# Shaping a nanobody against a SPOR domain-containing protein

The surface that the nanobody came to cover on its target, a SPOR domain-containing protein, spanned one face of a helix, several strands and the loops beside them. It offered a mixture of aromatic, aliphatic and charged side chains.

Target sequence: MPAATKVAAENTKTKPAAKNAKTKLADADEPKSKGKKKKNPKATYAIQVGAFKDKSLASDWVKKMQSRFGEHLTDSTTQIAKNDNGWYRTRFATLTKEQAAAACKSISAKHLDCMVIKPEA

Starting nanobody, numbered sequentially along the chain: QVQLVESGGGLVQPGGSLRLSCVDSRSIFSRLRMNWYRQAPGKERELVAALIRNIGAYYADSVKGRFTISRDNAKNTVYLQMRDLKPEDTAVYYCNLEDILREREYPWGQGTQVTVSS

The predicted pose of the binder on its target:
Amino acid sequence: MPAATKVAAENTKTKPAAKNAKTKLADADEPKSKGKKKKNPKATYAIQVGAFKDKSLASDWVKKMQSRFGEHLTDSTTQIAKNDNGWYRTRFATLTKEQAAAACKSISAKHLDCMVIKPEA
Amino acid sequence: QVQLVESGGGLVQPGGSLRLSCVDSRSIFSRLRMNWYRQAPGKERELVAALIRNIGAYYADSVKGRFTISRDNAKNTVYLQMRDLKPEDTAVYYCNLEDILREREYPWGQGTQVTVSS
């Protein structure tokens, strides 16, 4: 019963492992910048669903199209860009050729305007 | 060659109603956006209402609930039904047709005067 056996015990606990779980293991799993890192290299197409002289009307139209055709536009990138003639083009980019074609087919079946935009022609 | 002719303006008392008409003698209407703009003295022309292919209507906040845009394809005519008119609705009203995929705007007409006076 000399505390001998015991004493030694607590002393050893004194060296808490240096931050061993130090984040280092998370280096492979830590998403720093983030989000949608999954890029499809074939997603170079877009669709154009309108062009407007008024930016607010263009913005409103984009919201309506997202609401109605969201299943086709889930991973698309919304673009509203003014051309040299003052038209705000409303496009959904970052689509594959097949996704753009399917989206325009669905939109046109509802008697709405849609045009597939090819990458850099 | 394409001419837009606005009509139906006039002098009305506050609370009154007017229906404006816009006739296009040569356009094919099925894909064109149809707009109404107005311009009050000393102000810039502003968008009042727009109709896209009969399924989308836009209204400026100042007229929402009081104005209704519509079209009759058989008559090549676009309408703006205005109700509960107020002095601030006094302006020259213009219709406009736009091809939104070809980014083409048609020439403006002379407009029709609406005057709301108490």
């Amino acid at each position: 019963m000399p505390a001998a056996t015991k004493v030694a015990a607590e002393n050893t606990k004194t060296k808490p492992a240096a931050k061993n779980a130090k984040t280092k293991l998370a280096d492979a799993d830590e998403p720093k910048s983030k989000g949608k890192k999954k890029k499809n290299p074939k997603a170079t197409y877009a669709i154009q669903v309108g062009a407007f002289k008024d930016k607010s009307l263009a913005s409103d139209w984009v919201k309506k199209m997202q609401s109605r055709f969201g299943e086709h536009l889930t991973d698309s990138t919304t673009q509203i860009a003014k051309n040299d003639n003052g038209w705000y083009r409303t496009r959904f980019a970052t689509l594959t050729k097949e996704q753009a074609a399917a989206a325009c087919k669905s939109i046109s079946a509802k008697h709405l305007d849609c045009m597939v935009i090819k990458p850099e022609a | 060659q394409v001419q837009l002719v606005e009509s139906g303006g006039g002098l009305v008392q506050p609370g009154g109603s007017l229906r404006l008409s816009c006739v296009d003698s040569r356009s094919i209407f099925s894909r064109l956006r149809m707009n109404w703009y107005r311009q009050a003295p000393g102000k810039e022309r502003e968008l009042v209402a727009a109709l896209i292919r009969n399924i989308g209507a836009y209204y400026a906040d100042s007229v929402k609930g009081r104005f209704t845009i519509s079209r009759d394809n058989a008559k090549n005519t676009v309408y703006l039904q205005m109700r509960d008119l107020k002095p601030e609705d006094t302006a020259v009203y213009y219709c406009n047709l736009e091809d939104i995929l070809r980014e083409r705007e048609y020439p403006w007409g002379q407009g029709t005067q609406v005057t709301v006076s108490s």

All structures and binding outcomes here were computed, and none was checked by experiment. The starting nanobody could not be placed reliably on the target. Each variant was built from the best design so far and compared with it, and every change refers to the binder.

## R53T

Carrying R53T, the binder was predicted to bind like the starting design. A long, positive CDR2 side chain became a short, neutral one, but neither version settled into a credible pose, so there were no contacts to compare. The change was not kept.

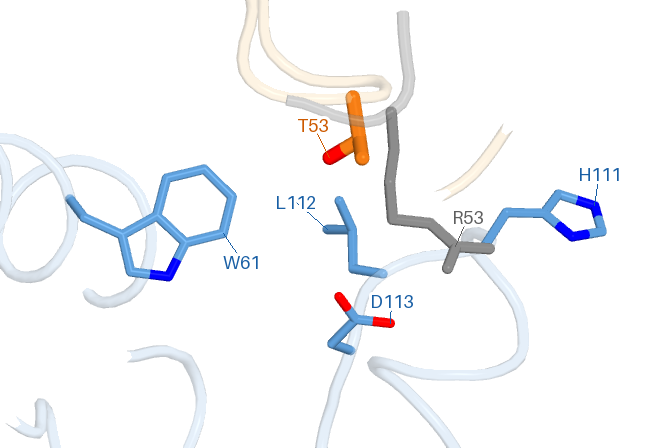
R53T near target W61, H111, L112 and D113, with the old side chain in gray, the new one in orange and the target's residues in blue. Here and below, any dashes link polar atoms that lie close in one sampled model; the discussion ignores those that don't recur across predictions.

## I52F + R53K

When I52F + R53K was introduced, the complex was predicted to be tighter. A defined pose emerged, in which binder F52 lay against target F52, L57, W61 and K64. Binder K53 formed a hydrogen bond to the backbone of target H111 and a salt bridge with target D113.

An aromatic ring on a largely hydrophobic patch and a positive charge beside an aspartate were both plausible gains, though their contributions could not be separated. Both changes were carried forward.

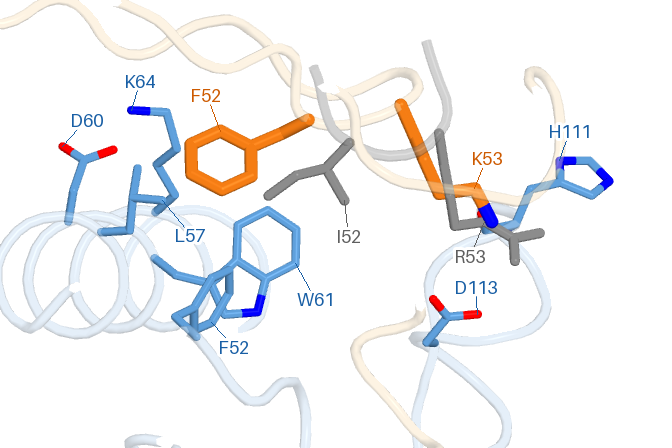
I52F + R53K with target F52, L57, W61, K64, H111 and D113.

## N54D + Y58H

Introduced into the best design so far, N54D + Y58H produced a predicted gain in binding. In CDR2, binder N54 had hydrogen-bonded to the backbone of target K110, whereas the aspartate found no lasting partner. Binder H58 retained the tyrosine's packing against target S56, L57 and D60 and added a hydrogen bond to that D60. The new bond may have outweighed the lost one, but neither change was tested alone. Both were kept.

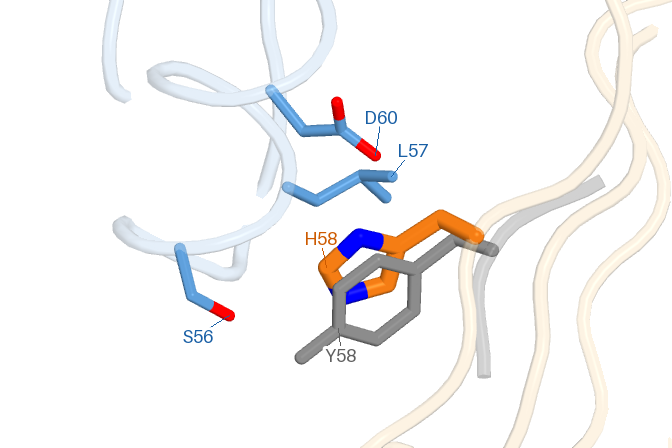
Y58H beside target S56, L57 and D60.

## F52W + E98D

With F52W + E98D, the binder was predicted to bind worse than the best design so far. The tryptophan still met target F52 and W61 but lost target L57 and K64. In CDR3, binder E98 had rested against target W87, which the shorter aspartate only grazed. An oversized ring, a shortened reach or both could have been responsible, and the pair was dropped.

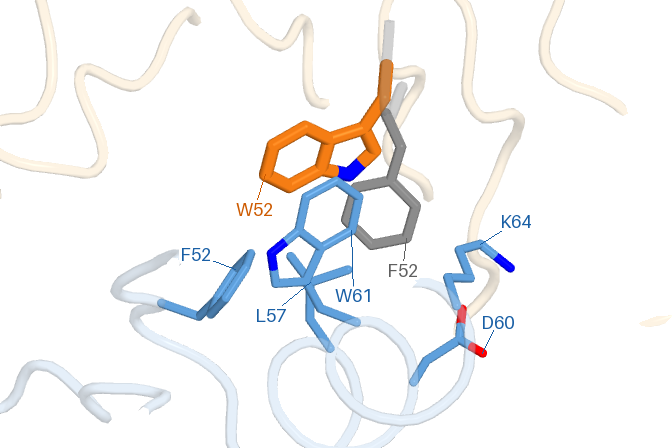
F52W with target F52, L57, D60, W61 and K64.

## R31E + R33K

When R31E + R33K was introduced into CDR1, the modelled complex was weaker. Binder R31 had brushed target D113, while the glutamate made no stable contact. Binder K33 leaned on target F52 as the arginine had. Reversing a charge near an acidic target residue may have been unfavorable, although the lysine could also have contributed. Neither change was retained.

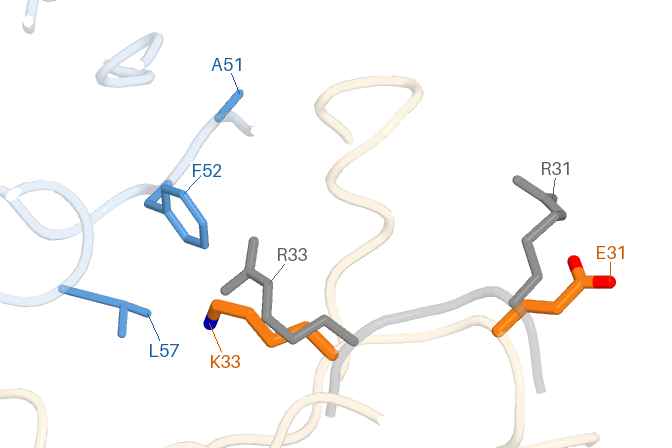
R31E + R33K with target A51, F52 and L57.

## I55V

I55V produced no net change in predicted binding. Binder I55, in CDR2, touched target W61, K64, R68 and L112, and valine, one carbon smaller, reached all but R68. That contact appeared dispensable in this setting, but without a gain the isoleucine stayed.

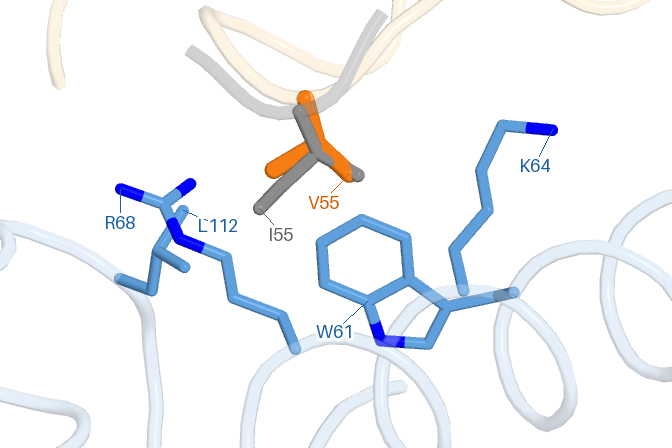
I55V among target W61, K64, R68 and L112.

## R31G

Carrying R31G, the binder was expected to bind about as well as the best design so far. Arginine and glycine alike made only glancing contact with target D113. Elsewhere, binder K53 gained packing against target H111, and binder H58 lost its packing against target D60. The arginine side chain seemed to contribute little, and the design was left as it was.

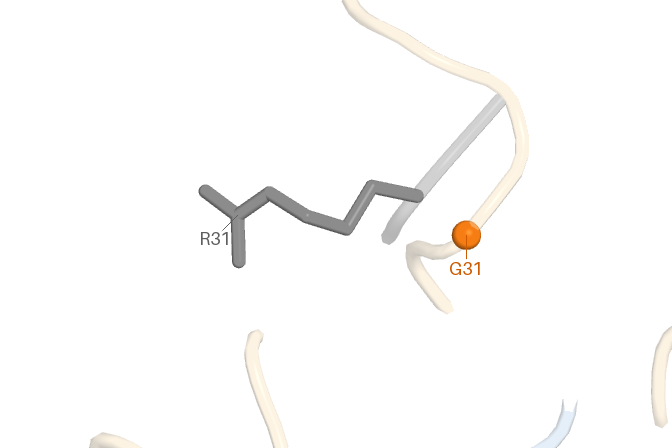
R31G, with no target residue near enough to be drawn.

## L101H

With L101H in place, the predicted strength of the complex was about the same. Binder L101, in CDR3, had lain against target D113 and M115. The more polar histidine only skimmed D113, and the pose shifted. The contacts did not explain why the lost packing was tolerated. Leucine remained.

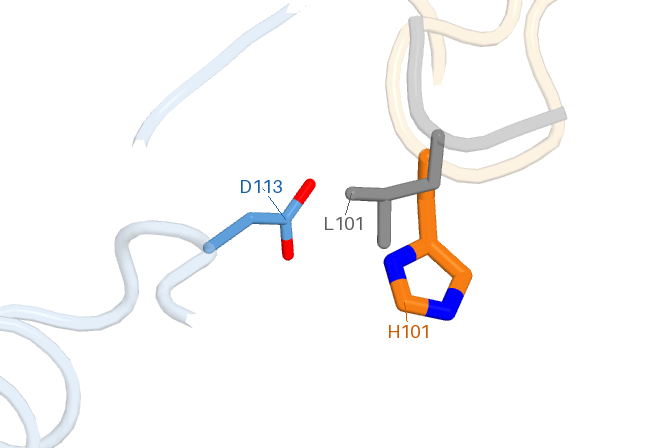
L101H beside target D113, with the old binder laid onto the new pose.

## I55V + E103G

Introduced together, I55V + E103G produced a large loss in predicted binding. The binder could no longer be placed with confidence. Its CDR3 residue E103 had packed against target A51, W87 and R89, with a hydrogen bond to target N83, a backbone hydrogen bond to W87 and a salt bridge to R89.

Glycine removed that side chain and probably loosened the loop. Since I55V alone had been neutral in the same design, E103G was the likely cause. The pair was discarded.

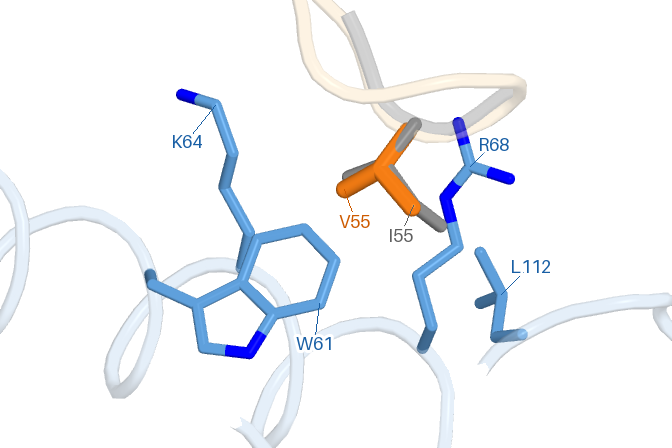
I55V, one change of the pair, with target W61, K64, R68 and L112.

## G56L

Carrying G56L, the binder was predicted to bind far better than the best design so far. Binder G56, in CDR2, had no consistent contact, whereas leucine settled against L57, D60 and W61 on the target helix. Covering this partly hydrophobic surface probably drove the gain.

The pose also shifted. Binder F52 left target F52, L57 and K64 and picked up target L112, while binder I100 reached target W61 and binder L101 reached target Q48. A single change had thus reorganized contacts in two loops. G56L was carried forward.

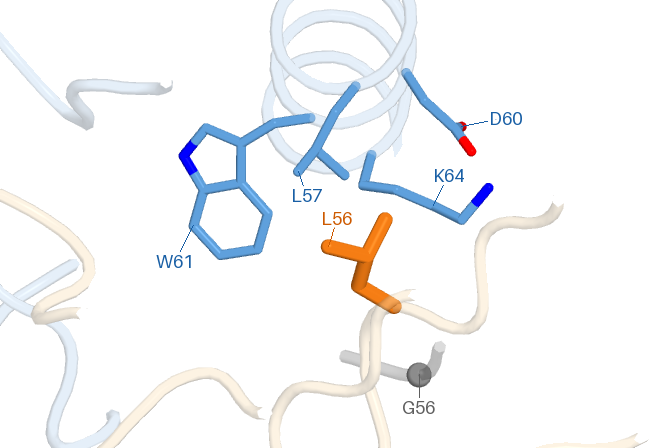
G56L with target L57, D60, W61 and K64.

## I55V + E98V

When I55V + E98V was introduced, the computed complex was weaker. Binder V55 held on to target W61 and R68 but lost target L112. Binder E98 had lightly touched target K53 and W87, and its replacement packed against W87.

In the shifted pose, binder Y37 gained a hydrogen bond to target D54, but binder R33 lost its bond to the backbone of target A51 and binder F52 left target L112. The losses apparently outweighed the gains, and the pair was not kept.

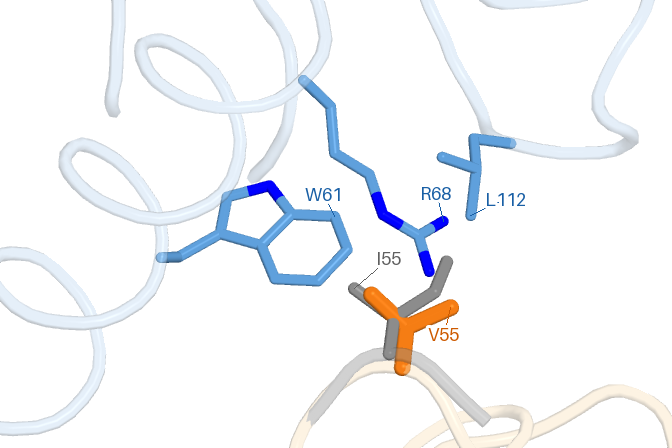
I55V with target W61, R68 and L112, the old binder overlaid on the new pose.

## R102T

R102T produced a large predicted loss in binding. Binder R102 had only grazed target W87, and threonine had no steady partner, so direct contact explained little. The pose moved, however. Binder I100 left target W61 and binder L101 left target Q48 and V49, although new packing formed on target G50 and A51. The arginine may have supported the shape of CDR3, and it was retained.

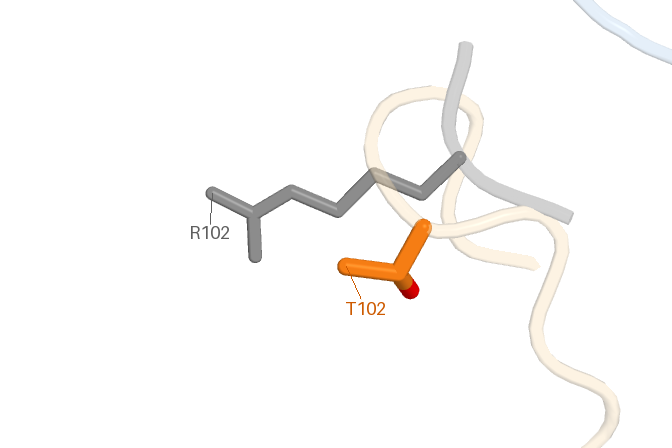
R102T, with the old binder laid onto the new pose and no target residue close enough to draw.

## E98V

Carrying E98V alone, the binder was predicted to bind far worse. Valine again replaced light contact with target K53 and W87 by packing on W87, and binder Y37 again bonded to target D54. As the pose shifted, binder R33 lost its bond to target A51, binder L56 left target L57, and binder I100 left target W61. Closer local packing seemingly came at the expense of the fit on the helix. Glutamate stayed.

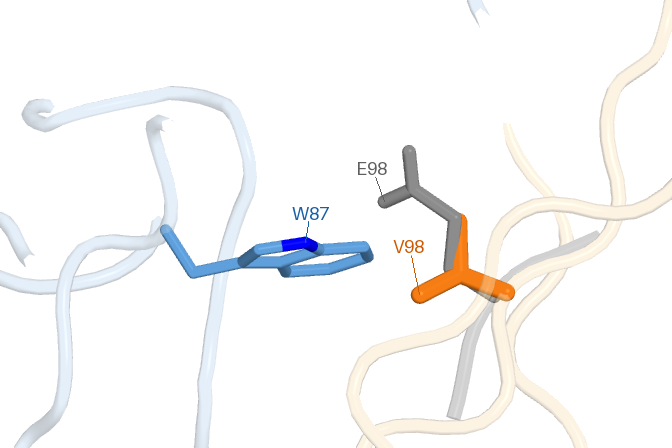
E98V beside target W87, with the old binder superposed on the new pose.

## R33P

When R33P was introduced, the modelled complex was about as tight as before. Binder R33 had bonded to the backbone of target A51 and rested on target F52, whereas proline merely brushed that ring. The pose adjusted, losing contacts such as binder I100 with target W61 and gaining others, including binder I55 with target K64 and binder E98 with target K53. These exchanges may have cancelled out. The change was not adopted.

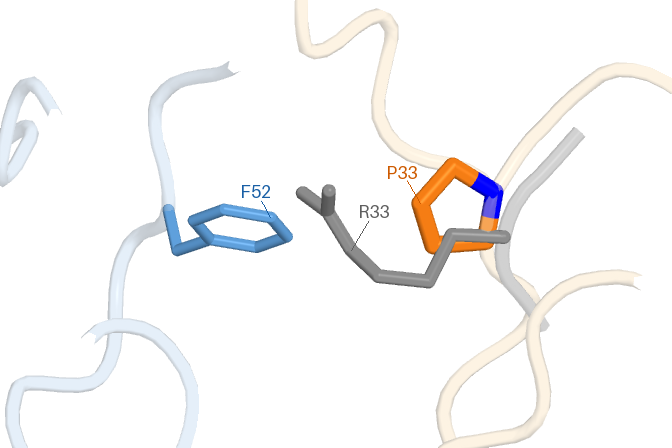
R33P beside target F52, with the old binder laid onto the new pose.

## M34T

Introduced into the best design so far, M34T produced a gain in predicted binding. Neither side chain at this CDR1 position made lasting contact with the target. Binder I100 lost its packing on target D113, and binder D99 came close to that same aspartate, bringing like charges together. These contacts did not explain the gain, which may have arisen indirectly within the nanobody. M34T was kept.

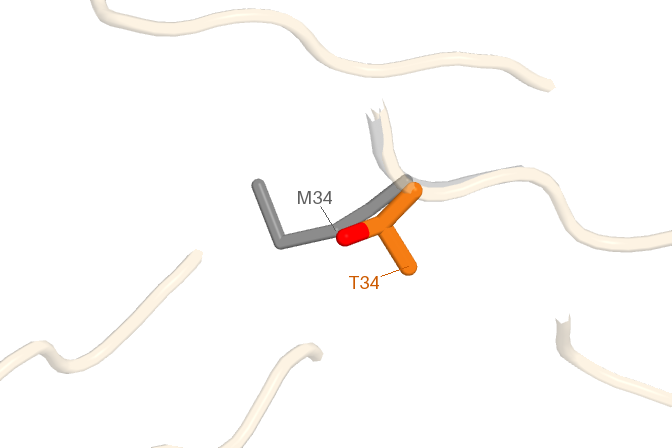
M34T, with no target residue within drawing range.

## I55V + E98V with T34 in place

Carrying I55V + E98V in this new background, the binder was predicted to bind far worse. Binder V55 lost target R68, while binder position 98 packed on target W87 both before and after. Binder R33 traded target A51 and F52 for a salt bridge with target D113, and binder F52 moved from target L112 to target F52. The earlier single changes pointed to E98V as the likelier cause. The pair was dropped.

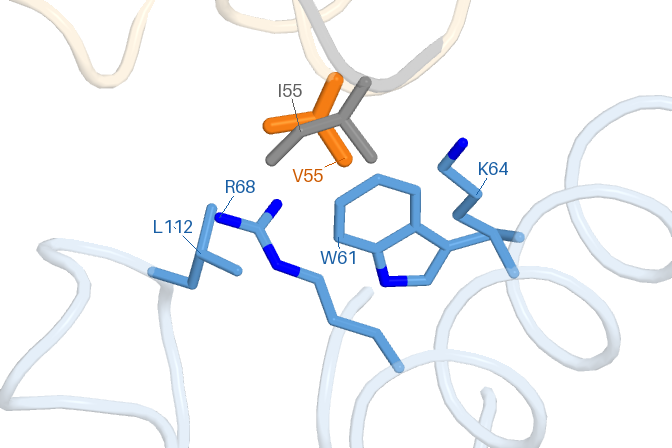
I55V with target W61, K64, R68 and L112.

## The resulting design

The best design overall carried M34T + I52F + R53K + N54D + G56L + Y58H. It had a confidently modelled interface and was predicted to bind far better than the start.

Final sequence: QVQLVESGGGLVQPGGSLRLSCVDSRSIFSRLRTNWYRQAPGKERELVAALFKDILAHYADSVKGRFTISRDNAKNTVYLQMRDLKPEDTAVYYCNLEDILREREYPWGQGTQVTVSS

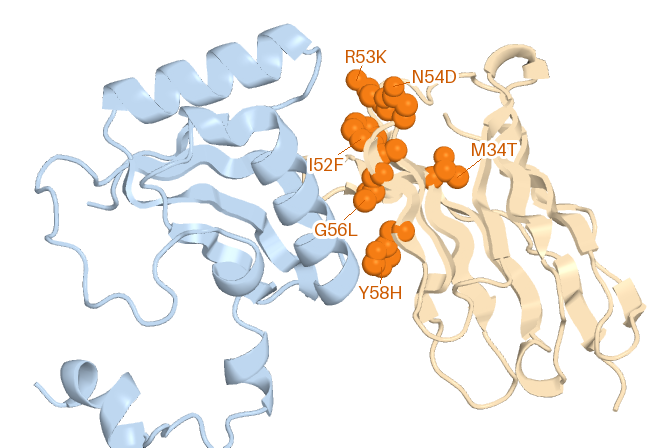
The whole final complex, with the target in pale blue, the binder in pale orange and the side chains that differ from the start as orange spheres.

## What the target wanted from a binder

The predictions favored hydrophobic cover over target L57, W61 and L112, supplied by binder F52, I55 and L56, with L47, A50 and I100 alongside. Leucine at binder position 56 gave the clearest gain from a single change. Around this patch, the favored design placed hydrogen-bond donors, with binder H58 meeting target D60 and binder K53 meeting the backbone of target H111.

Along the target's strands, binder I100 and L101 combined packing with backbone hydrogen bonds to target A51 and Q48, respectively, although histidine had been tolerated at 101. The predictions favored glutamate at binder position 103, facing target N83, W87 and R89. They also favored binder E98, R102 and T34, despite their limited or absent direct contact.

The changes to avoid were E98V, R102T and probably E103G, along with the pairs F52W + E98D and R31E + R33K. Overall, the predictions favored a binder that held the helix and the strands together, and a new local contact was no advantage when it disturbed that fit.